Engineer: A tyrosine on a helix of our target, a DUF559 domain-containing protein from the Bacteroidota/Chlorobiota group, meets two helices of a 64-residue minibinder.

The target sequence is MQEIIVTYINEHPIYRYYLENLPYNPALSLRAKALRKQGIYSEVVFWQQVHKRKFYNIDFDRQRIIGNYIADFYCKSLSLIIEIDGASHNDKEIYDDKRDAYLQSLGLKLFKVTDFRVLHDLENVMSELENFIITAYSKPPRPAGTPPQ

The starting binder is DDDEDFEEMLRGFAKREFKGLSPEKKREVLEAISKRKPGESPFKVFVRKALSPEKRELFLRLLR

The predicted pose of the binder on its target:
């Protein structure tokens, strides 16, 4: 659509955009609404850091339905999902791999962090998120007619 | 609305923390909330009375 820039961070801008229609399963609406009310501690801590565009003017949604999955945090301007994973149990790995592959096949980028690190290492988590955005989005568009390398 | 969304999230958090309290602590917290000063936020009373010192300090920093 419009808006671009795509990067900086400490000297601000960032932006991007692209309005895309992601798949949406409306049968998940009540579950997503319930998850938004759940108040999981690590999600409270992270949301406080980013709500009201406090993190570099980026707009985040919580518990966004994408296909048959619900993403913890989602930024549409960057096509970025942020997942806070609780203490892992091995029975979860296979479903996580399918979920990640599906979301990535839609062109979404995933930033994953453990619940423990959000609660005990938050400053480094936020710095890692800054660096992730810088690294993943810093390539400028090529001039028209130049083939990709 | 981000403000209303955060308030609802915080109510959910408070419910989860409250469920983990001993029965004696639950009674103490509810009594403190019922006796709060007019205009005082029930959530701030909850933060002071119900949360572990670590979580209380974190929330006081986050709410500044």
């Amino acid at each position: 659509m419009q808006e671009i820039i795509v990067t900086y961070i400490n000297e601000h801008p960032i932006y991007r955009y692209y309005l895309e229609n992601l798949p949406y399963n409306p049968a998940l609406s009540l579950r997503a609404k319930a998850l938004r009310k759940q108040g999981i501690y690590s999600e409270v801590v992270f949301w406080q850091q980013v709500h009201k565009r406090k993190f570099y003017n980026i707009d985040f949604d919580r518990q966004r339905i994408i296909g048959n999955y619900i993403a913890d945090f989602y930024c549409k301007s960057l096509s970025l999902i942020i997942e806070i994973d609780g203490a892992s149990h091995n029975d979860k790995e296979i479903y996580d791999d399918k979920r990640d592959a599906y979301l990535q096949s839609l062109g979404l980028k995933l930033f994953k962090v453990t619940d423990f690190r959000v609660l005990h290492d938050l400053e480094n988590v936020m710095s890692e998120l800054e660096n992730f955005i810088i690294t993943a989005y810093s390539k400028p568009p090529r001039p028209a007619g130049t083939p990709p390398q | 609305d981000d403000d209303e969304d955060f308030e609802e999230m915080l109510r959910g958090f408070a419910k989860r923390e409250f469920k983990g309290l001993s029965p004696e602590k639950k009674r103490e917290v509810l009594e403190a909330i019922s006796k709060r000063k007019p205009g005082e936020s029930p959530f701030k009373v909850f933060v002071r009375k119900a949360l572990s010192p670590e979580k209380r300090e974190l929330f006081l920093r986050l709410l500044r």

Analyst: That is target Y41. Binder helices 1 and 4 both touch it, and helix 1 also runs past target W47, K52 and R62. All structures and binding outcomes here come from a prediction model, not from measurement. Each mutant is compared with the parent, the best design so far.

Engineer: What do L58I/F59M/L62V do in binder helix 4?

Analyst: The modelled interface improves, and this becomes the parent. I58 still touches target Y41, and M59 covers target Y41 and V44 as the phenylalanine did. V62 gives up a backbone hydrogen bond to target Q48 but stays against it and adds target V45. The new shapes may fit this nonpolar patch better, though no single substitution can be credited.

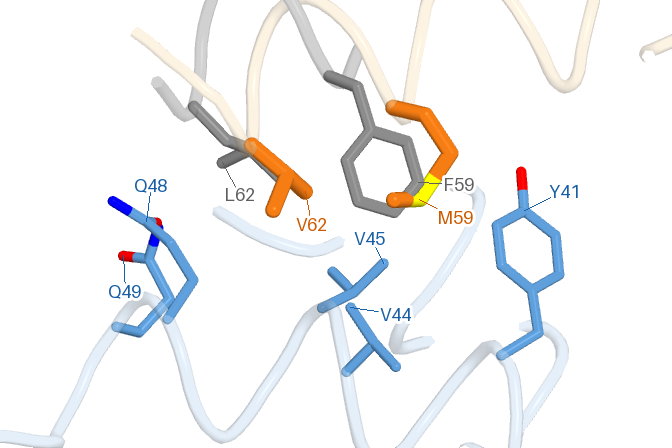
Binder L62V and F59M, old side chains gray and new ones orange, with target Y41, V44, V45 and Q48 in blue. Each close-up shows one of several predicted models, with close polar atoms joined by dashes; only those that persist from model to model count as bonds in the text.

Engineer: And D5Q/M9W/R64N?

Analyst: A large predicted loss, with no reliable placement of the binder. In the parent, D5 pairs with target R62, M9 nestles among target E43, V44, W47 and R62, and R64 only grazes target Q48. Tryptophan may overfill the methionine's space, while glutamine removes a charge pair.

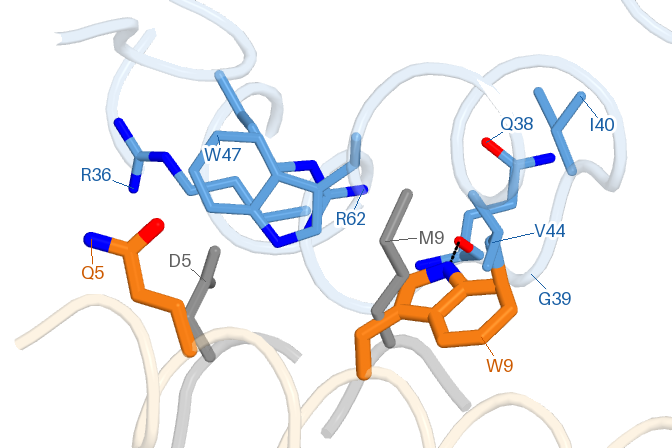
Binder M9W and D5Q near target V44, W47 and R62.

Engineer: How about I33L/S41N?

Analyst: The pair is computed to be favorable and is carried forward. Neither binder position, in helix 2 and a loop respectively, holds a lasting target contact before or after. Binder E8 even loses a salt bridge to target K37, so the contacts do not explain the gain.

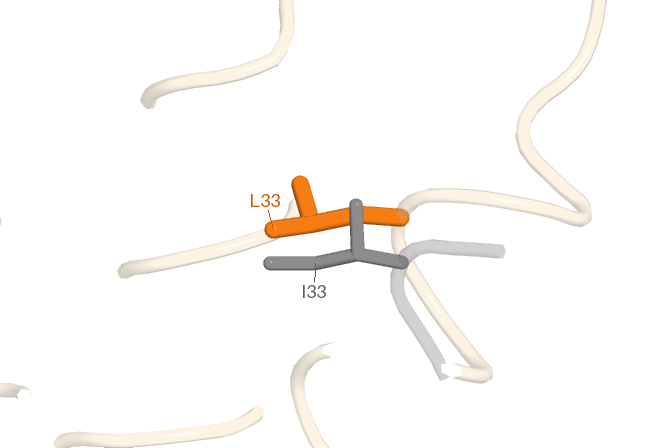
Binder I33L, with no target residue close enough to draw.

Engineer: What happens with E54F/K55M in helix 4?

Analyst: The modelled interface deteriorates sharply. F54 rests against target H120 without the hydrogen bond E54 makes there. M55 keeps target Y41 and adds target L119, while binder E17 gains contact with that tyrosine and binder I58 loses it. The added contacts apparently cannot replace the lost ones.

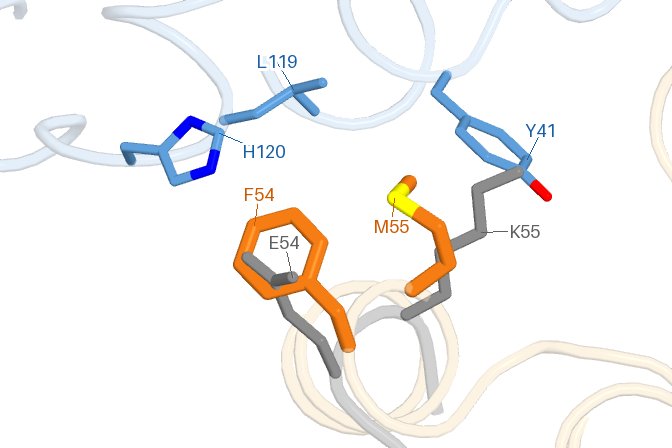
Binder E54F and K55M beside target Y41, L119 and H120.

Engineer: And F6M/I58V/V62L?

Analyst: Inferior by the score. In helix 1, M6 retains target W47, Q48 and H51 but misses target V44. V58 still meets target Y41, and the restored L62 loses target V45. Thinner coverage of the target's two valines may be the cost.

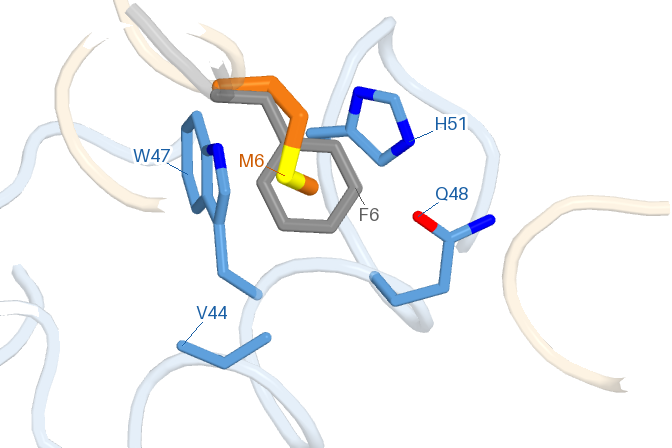
Binder F6M among target V44, W47, Q48 and H51.

Engineer: What does E54Y do alone?

Analyst: It is predicted to be deleterious. Tyrosine hydrogen-bonds to target H120, as glutamate does, and also leans against it. The bond alone therefore seems insufficient, and glutamate's charge or smaller bulk may matter.

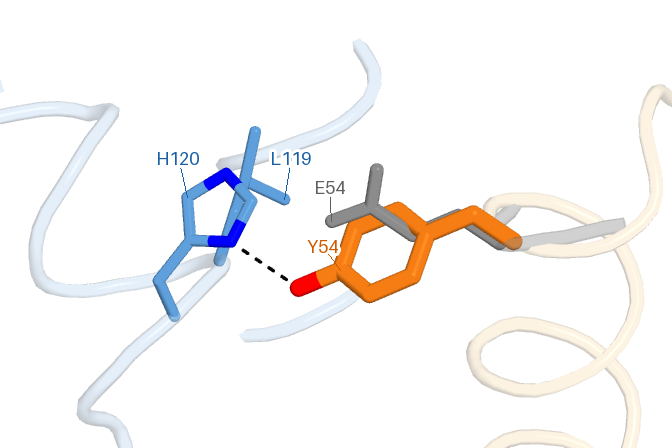
Binder E54Y near target L119 and H120.

Engineer: What about G12D in helix 1?

Analyst: It is computed to be strongly unfavorable. Glycine just brushes target K37, Q38 and G39. Aspartate forms a salt bridge with that lysine, which loses its contact with binder E8. Despite new contacts elsewhere too, a side chain here may crowd the helix's close approach.

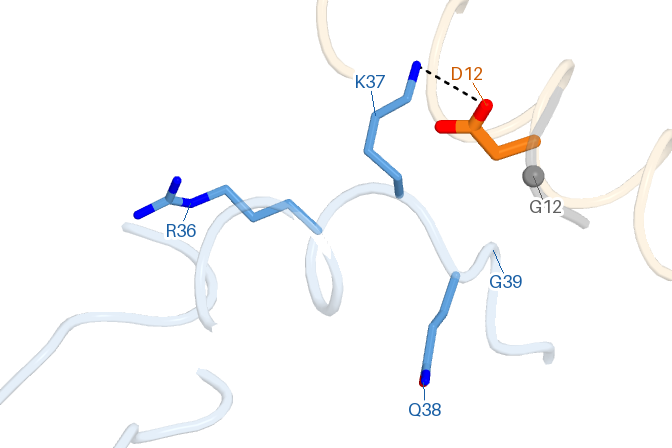
Binder G12D facing target K37, Q38 and G39.

Engineer: How does F6N/M9N/M59Y fare?

Analyst: It is far inferior by the score, and no trustworthy binding arrangement emerges. The parent's F6 and M9 both lie against target W47, and its M59 against target Y41 and V44. Small polar asparagines probably cover the tryptophan poorly, though M59Y may contribute.

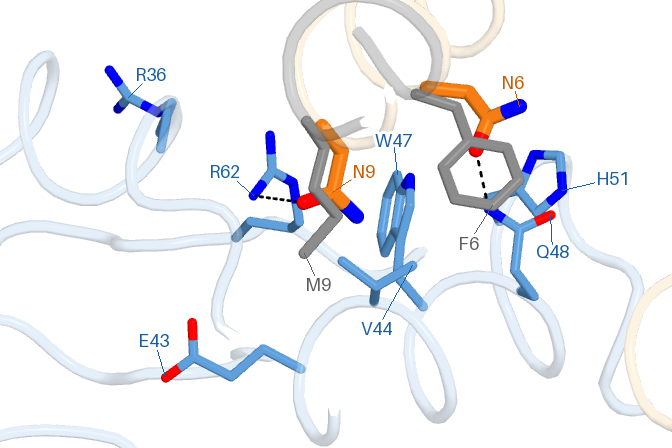
Binder M9N and F6N near target V44, W47, H51 and R62.

Engineer: And F13Y/V62F?

Analyst: The predicted loss is large. Y13 keeps the phenylalanine's contacts with target G39 and Y41. F62 touches target V45 and L122 and makes a backbone hydrogen bond to target Q48, but binder E54 loses its bond to target H120. Extra bulk may shift helix 4, or the new hydroxyl may be poorly accommodated.

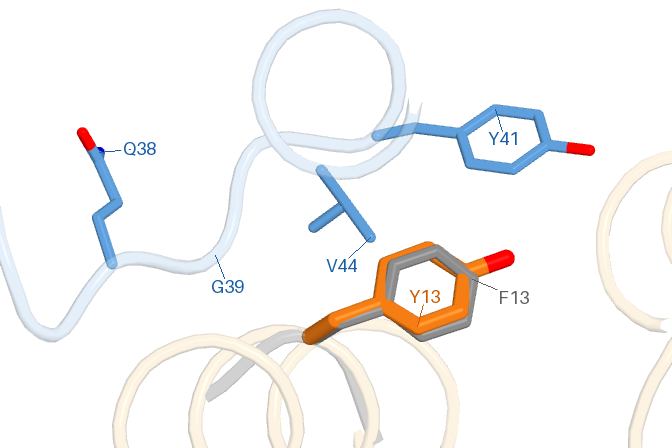
Binder F13Y beside target G39, Y41 and V44.

Engineer: What comes of D2N/M59I?

Analyst: The modelled interface deteriorates. D2 lies against target K52 and hydrogen-bonds to its backbone, whereas N2 has no persistent partner. I59 keeps target Y41 but loses target V44, perhaps because it lacks methionine's reach.

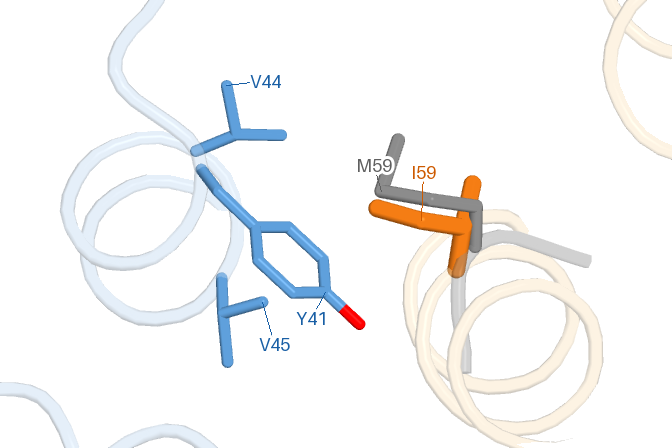
Binder M59I near target Y41, V44 and V45.

Engineer: And F6W/F13G/E54K?

Analyst: Strongly deleterious, by prediction. W6 keeps the same neighbors, but G13 hardly reaches target G39 and Y41, and K54 touches target H120 without a hydrogen bond. Binder E17 and L51 now meet target Y41 while binder I58 leaves it, suggesting a rearrangement around the missing ring.

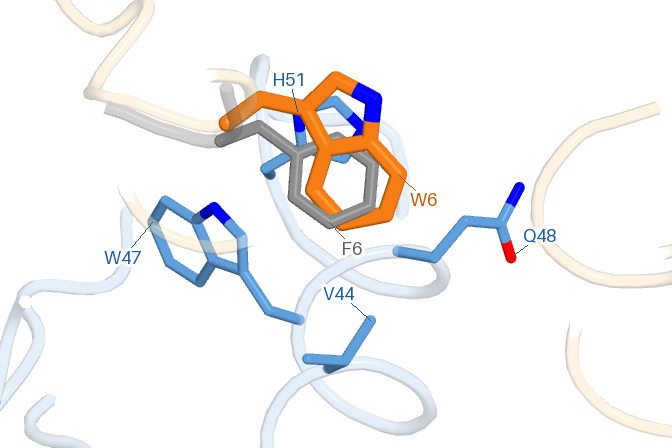
Binder F6W among target V44, W47, Q48 and H51.

Engineer: What about D3Q/R16S/K55L?

Analyst: This mutant is computed to be highly unfavorable. Q3 trades a salt bridge with target K52 for a hydrogen bond, S16 lets go of target Q38, and L55 stays on target Y41. Binder D5 also loses its bridge to target R62, and binder I58 leaves the tyrosine. Weaker charge pairing is one plausible cause.

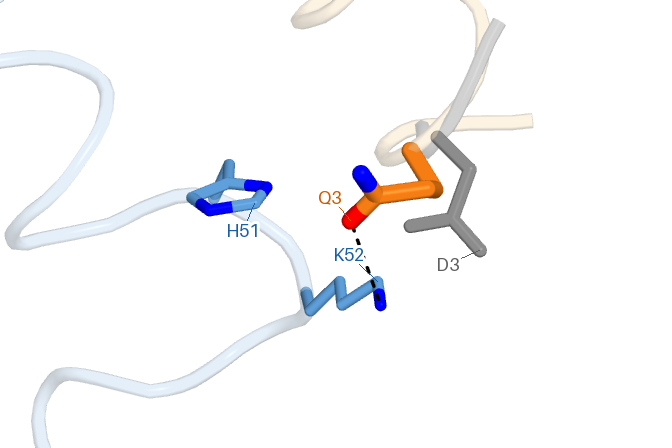
Binder D3Q beside target H51 and K52.

Engineer: What does P53G do in the loop before helix 4?

Analyst: It is predicted to be beneficial and joins the parent. Neither proline nor glycine steadily touches the target, so contacts offer no explanation. A more flexible backbone might help the adjoining helix settle.

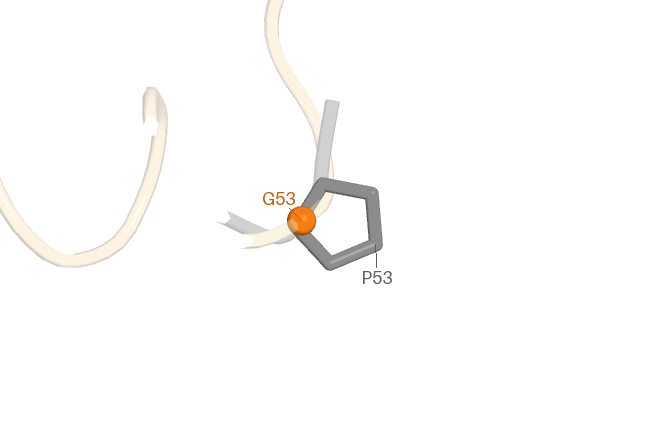
Binder P53G, with no target residue near enough to show.

Engineer: How about D3S/D5R/F13Y?

Analyst: The modelled interface deteriorates greatly. S3 only hydrogen-bonds to target K52, and R5 puts a positive charge where aspartate paired with target R62. Y13 keeps the existing contacts. Losing both salt bridges is a likely cause, but F13Y, never tested alone, may share the blame.

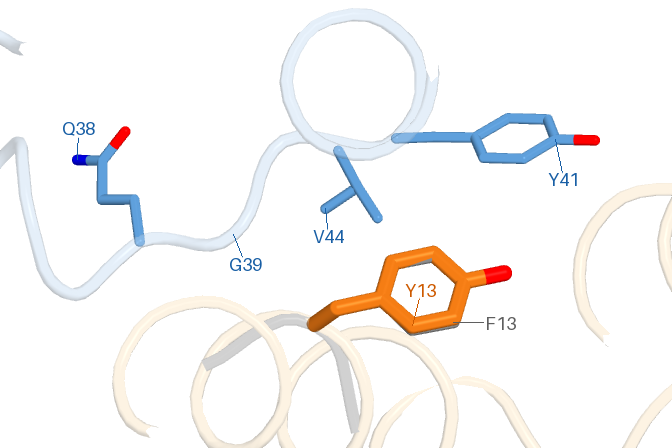
Binder F13Y near target Q38, G39, Y41 and V44.

Engineer: And P23E in helix 2?

Analyst: Predicted to be neutral, so the parent stays. Neither residue engages the target consistently, which may be why the added charge matters little.

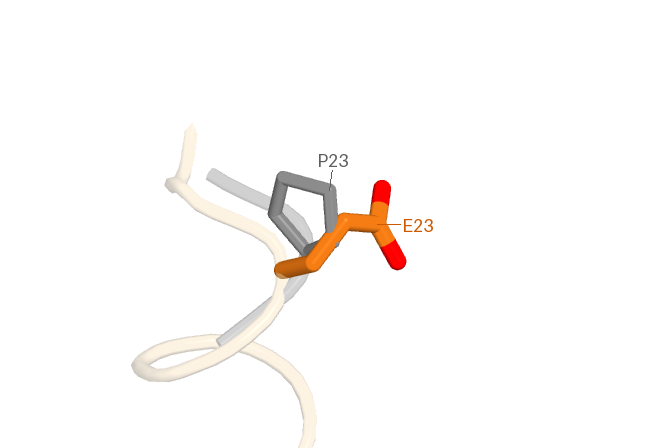
Binder P23E, with no target residue within drawing range.

Engineer: What happens with D3E/D5W/F13L?

Analyst: A large predicted loss. E3 preserves the salt bridge to target K52, but W5 lies against target W47 and R62 without charge pairing. L13 loses target V44, and binder I58 slips off target Y41. Added bulk at position 5 seemingly cannot offset these changes.

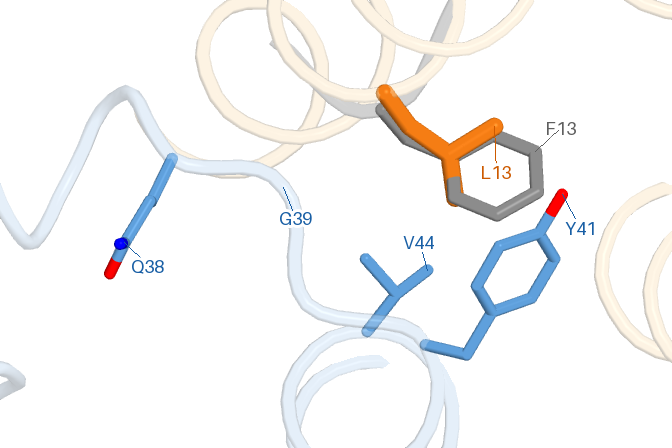
Binder F13L beside target G39, Y41 and V44.

Engineer: And F6V by itself?

Analyst: It is inferior by the score. Valine retains target W47 and H51 but misses target Q48. In helix 4, I58 loses target Y41 and V62 loses target V45, so the phenylalanine ring may help seat both binder helices.

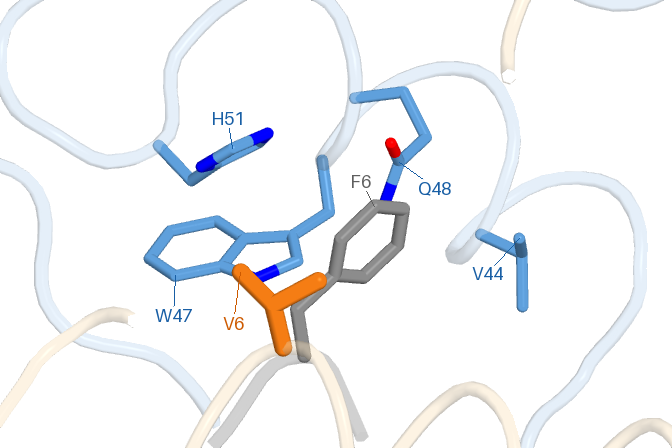
Binder F6V facing target W47, Q48 and H51.

Engineer: What about R16M?

Analyst: The modelled interface is about as good, and the parent is retained. Methionine only skims target Q38, where arginine rests, and binder F13 loses target V44. Those contacts appear to contribute little.

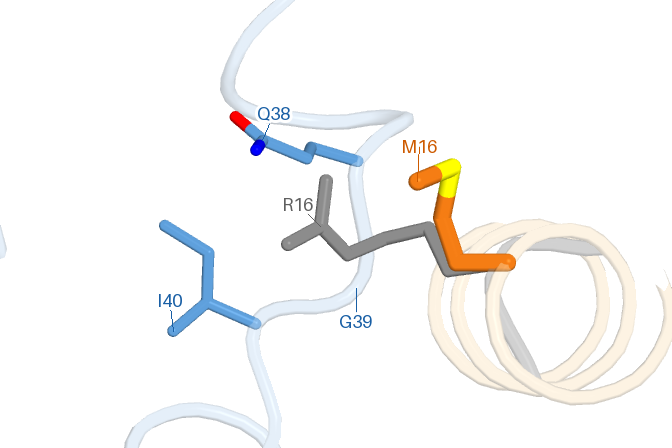
Binder R16M near target Q38, G39 and I40.

Engineer: How does D2V/D3R/K55T fare?

Analyst: It is computed to be unfavorable. V2 loses its hold on target K52, and R3 scarcely reaches that lysine, with the salt bridge gone. T55 still meets target Y41, and binder D5 gains a hydrogen bond to target W47. The lysine probably prefers acidic neighbors.

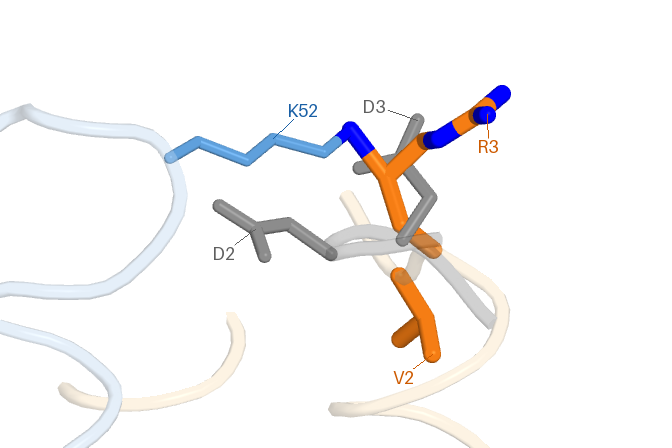
Binder D2V and D3R near target K52, with the old binder laid onto the new pose.

Engineer: Which design is best overall?

Analyst: The one carrying I33L/S41N/P53G/L58I/F59M/L62V. It is far superior to the start by the score, and its interface is predicted with confidence.

Its sequence is DDDEDFEEMLRGFAKREFKGLSPEKKREVLEALSKRKPGENPFKVFVRKALSGEKREIMLRVLR

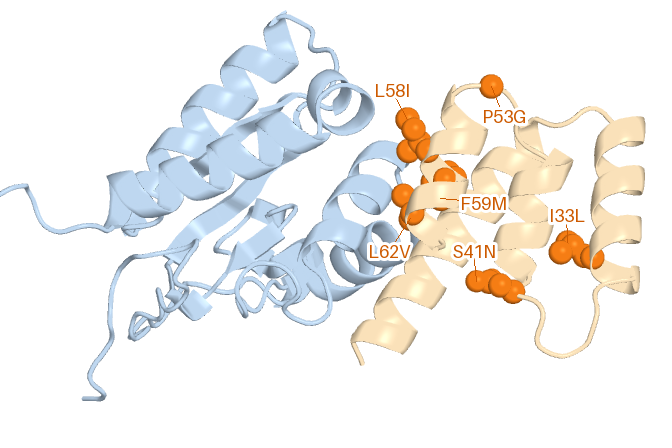
The final complex, with the target pale blue, the binder pale orange and side chains that differ from the start as orange spheres.

Engineer: So what does this target want from a binder?

Analyst: The predictions favor a nonpolar center with acidic edges. In helix 1, that means phenylalanine at 6 and methionine at 9 against target W47, with phenylalanine at 13 against target Y41. In helix 4, K55, I58, M59 and V62 together cover target Y41, V44, V45 and Q48. At the edges, binder D2 and D3 meet target K52, binder D5 pairs with target R62, and binder E54 hydrogen-bonds to target H120. Away from the interface, they favor G53 and the L33/N41 pair in the binder, for reasons the contacts do not reveal.

Single substitutions argue against valine at binder position 6, aspartate in place of glycine at 12, and tyrosine at 54, while 16 and 23 each tolerate the change tried. Grouped substitutions give less certain guidance, but there the predictions disfavor removing the N-terminal acids, making the center polar, stripping the ring from 13, or putting large aromatics at 9 or 62.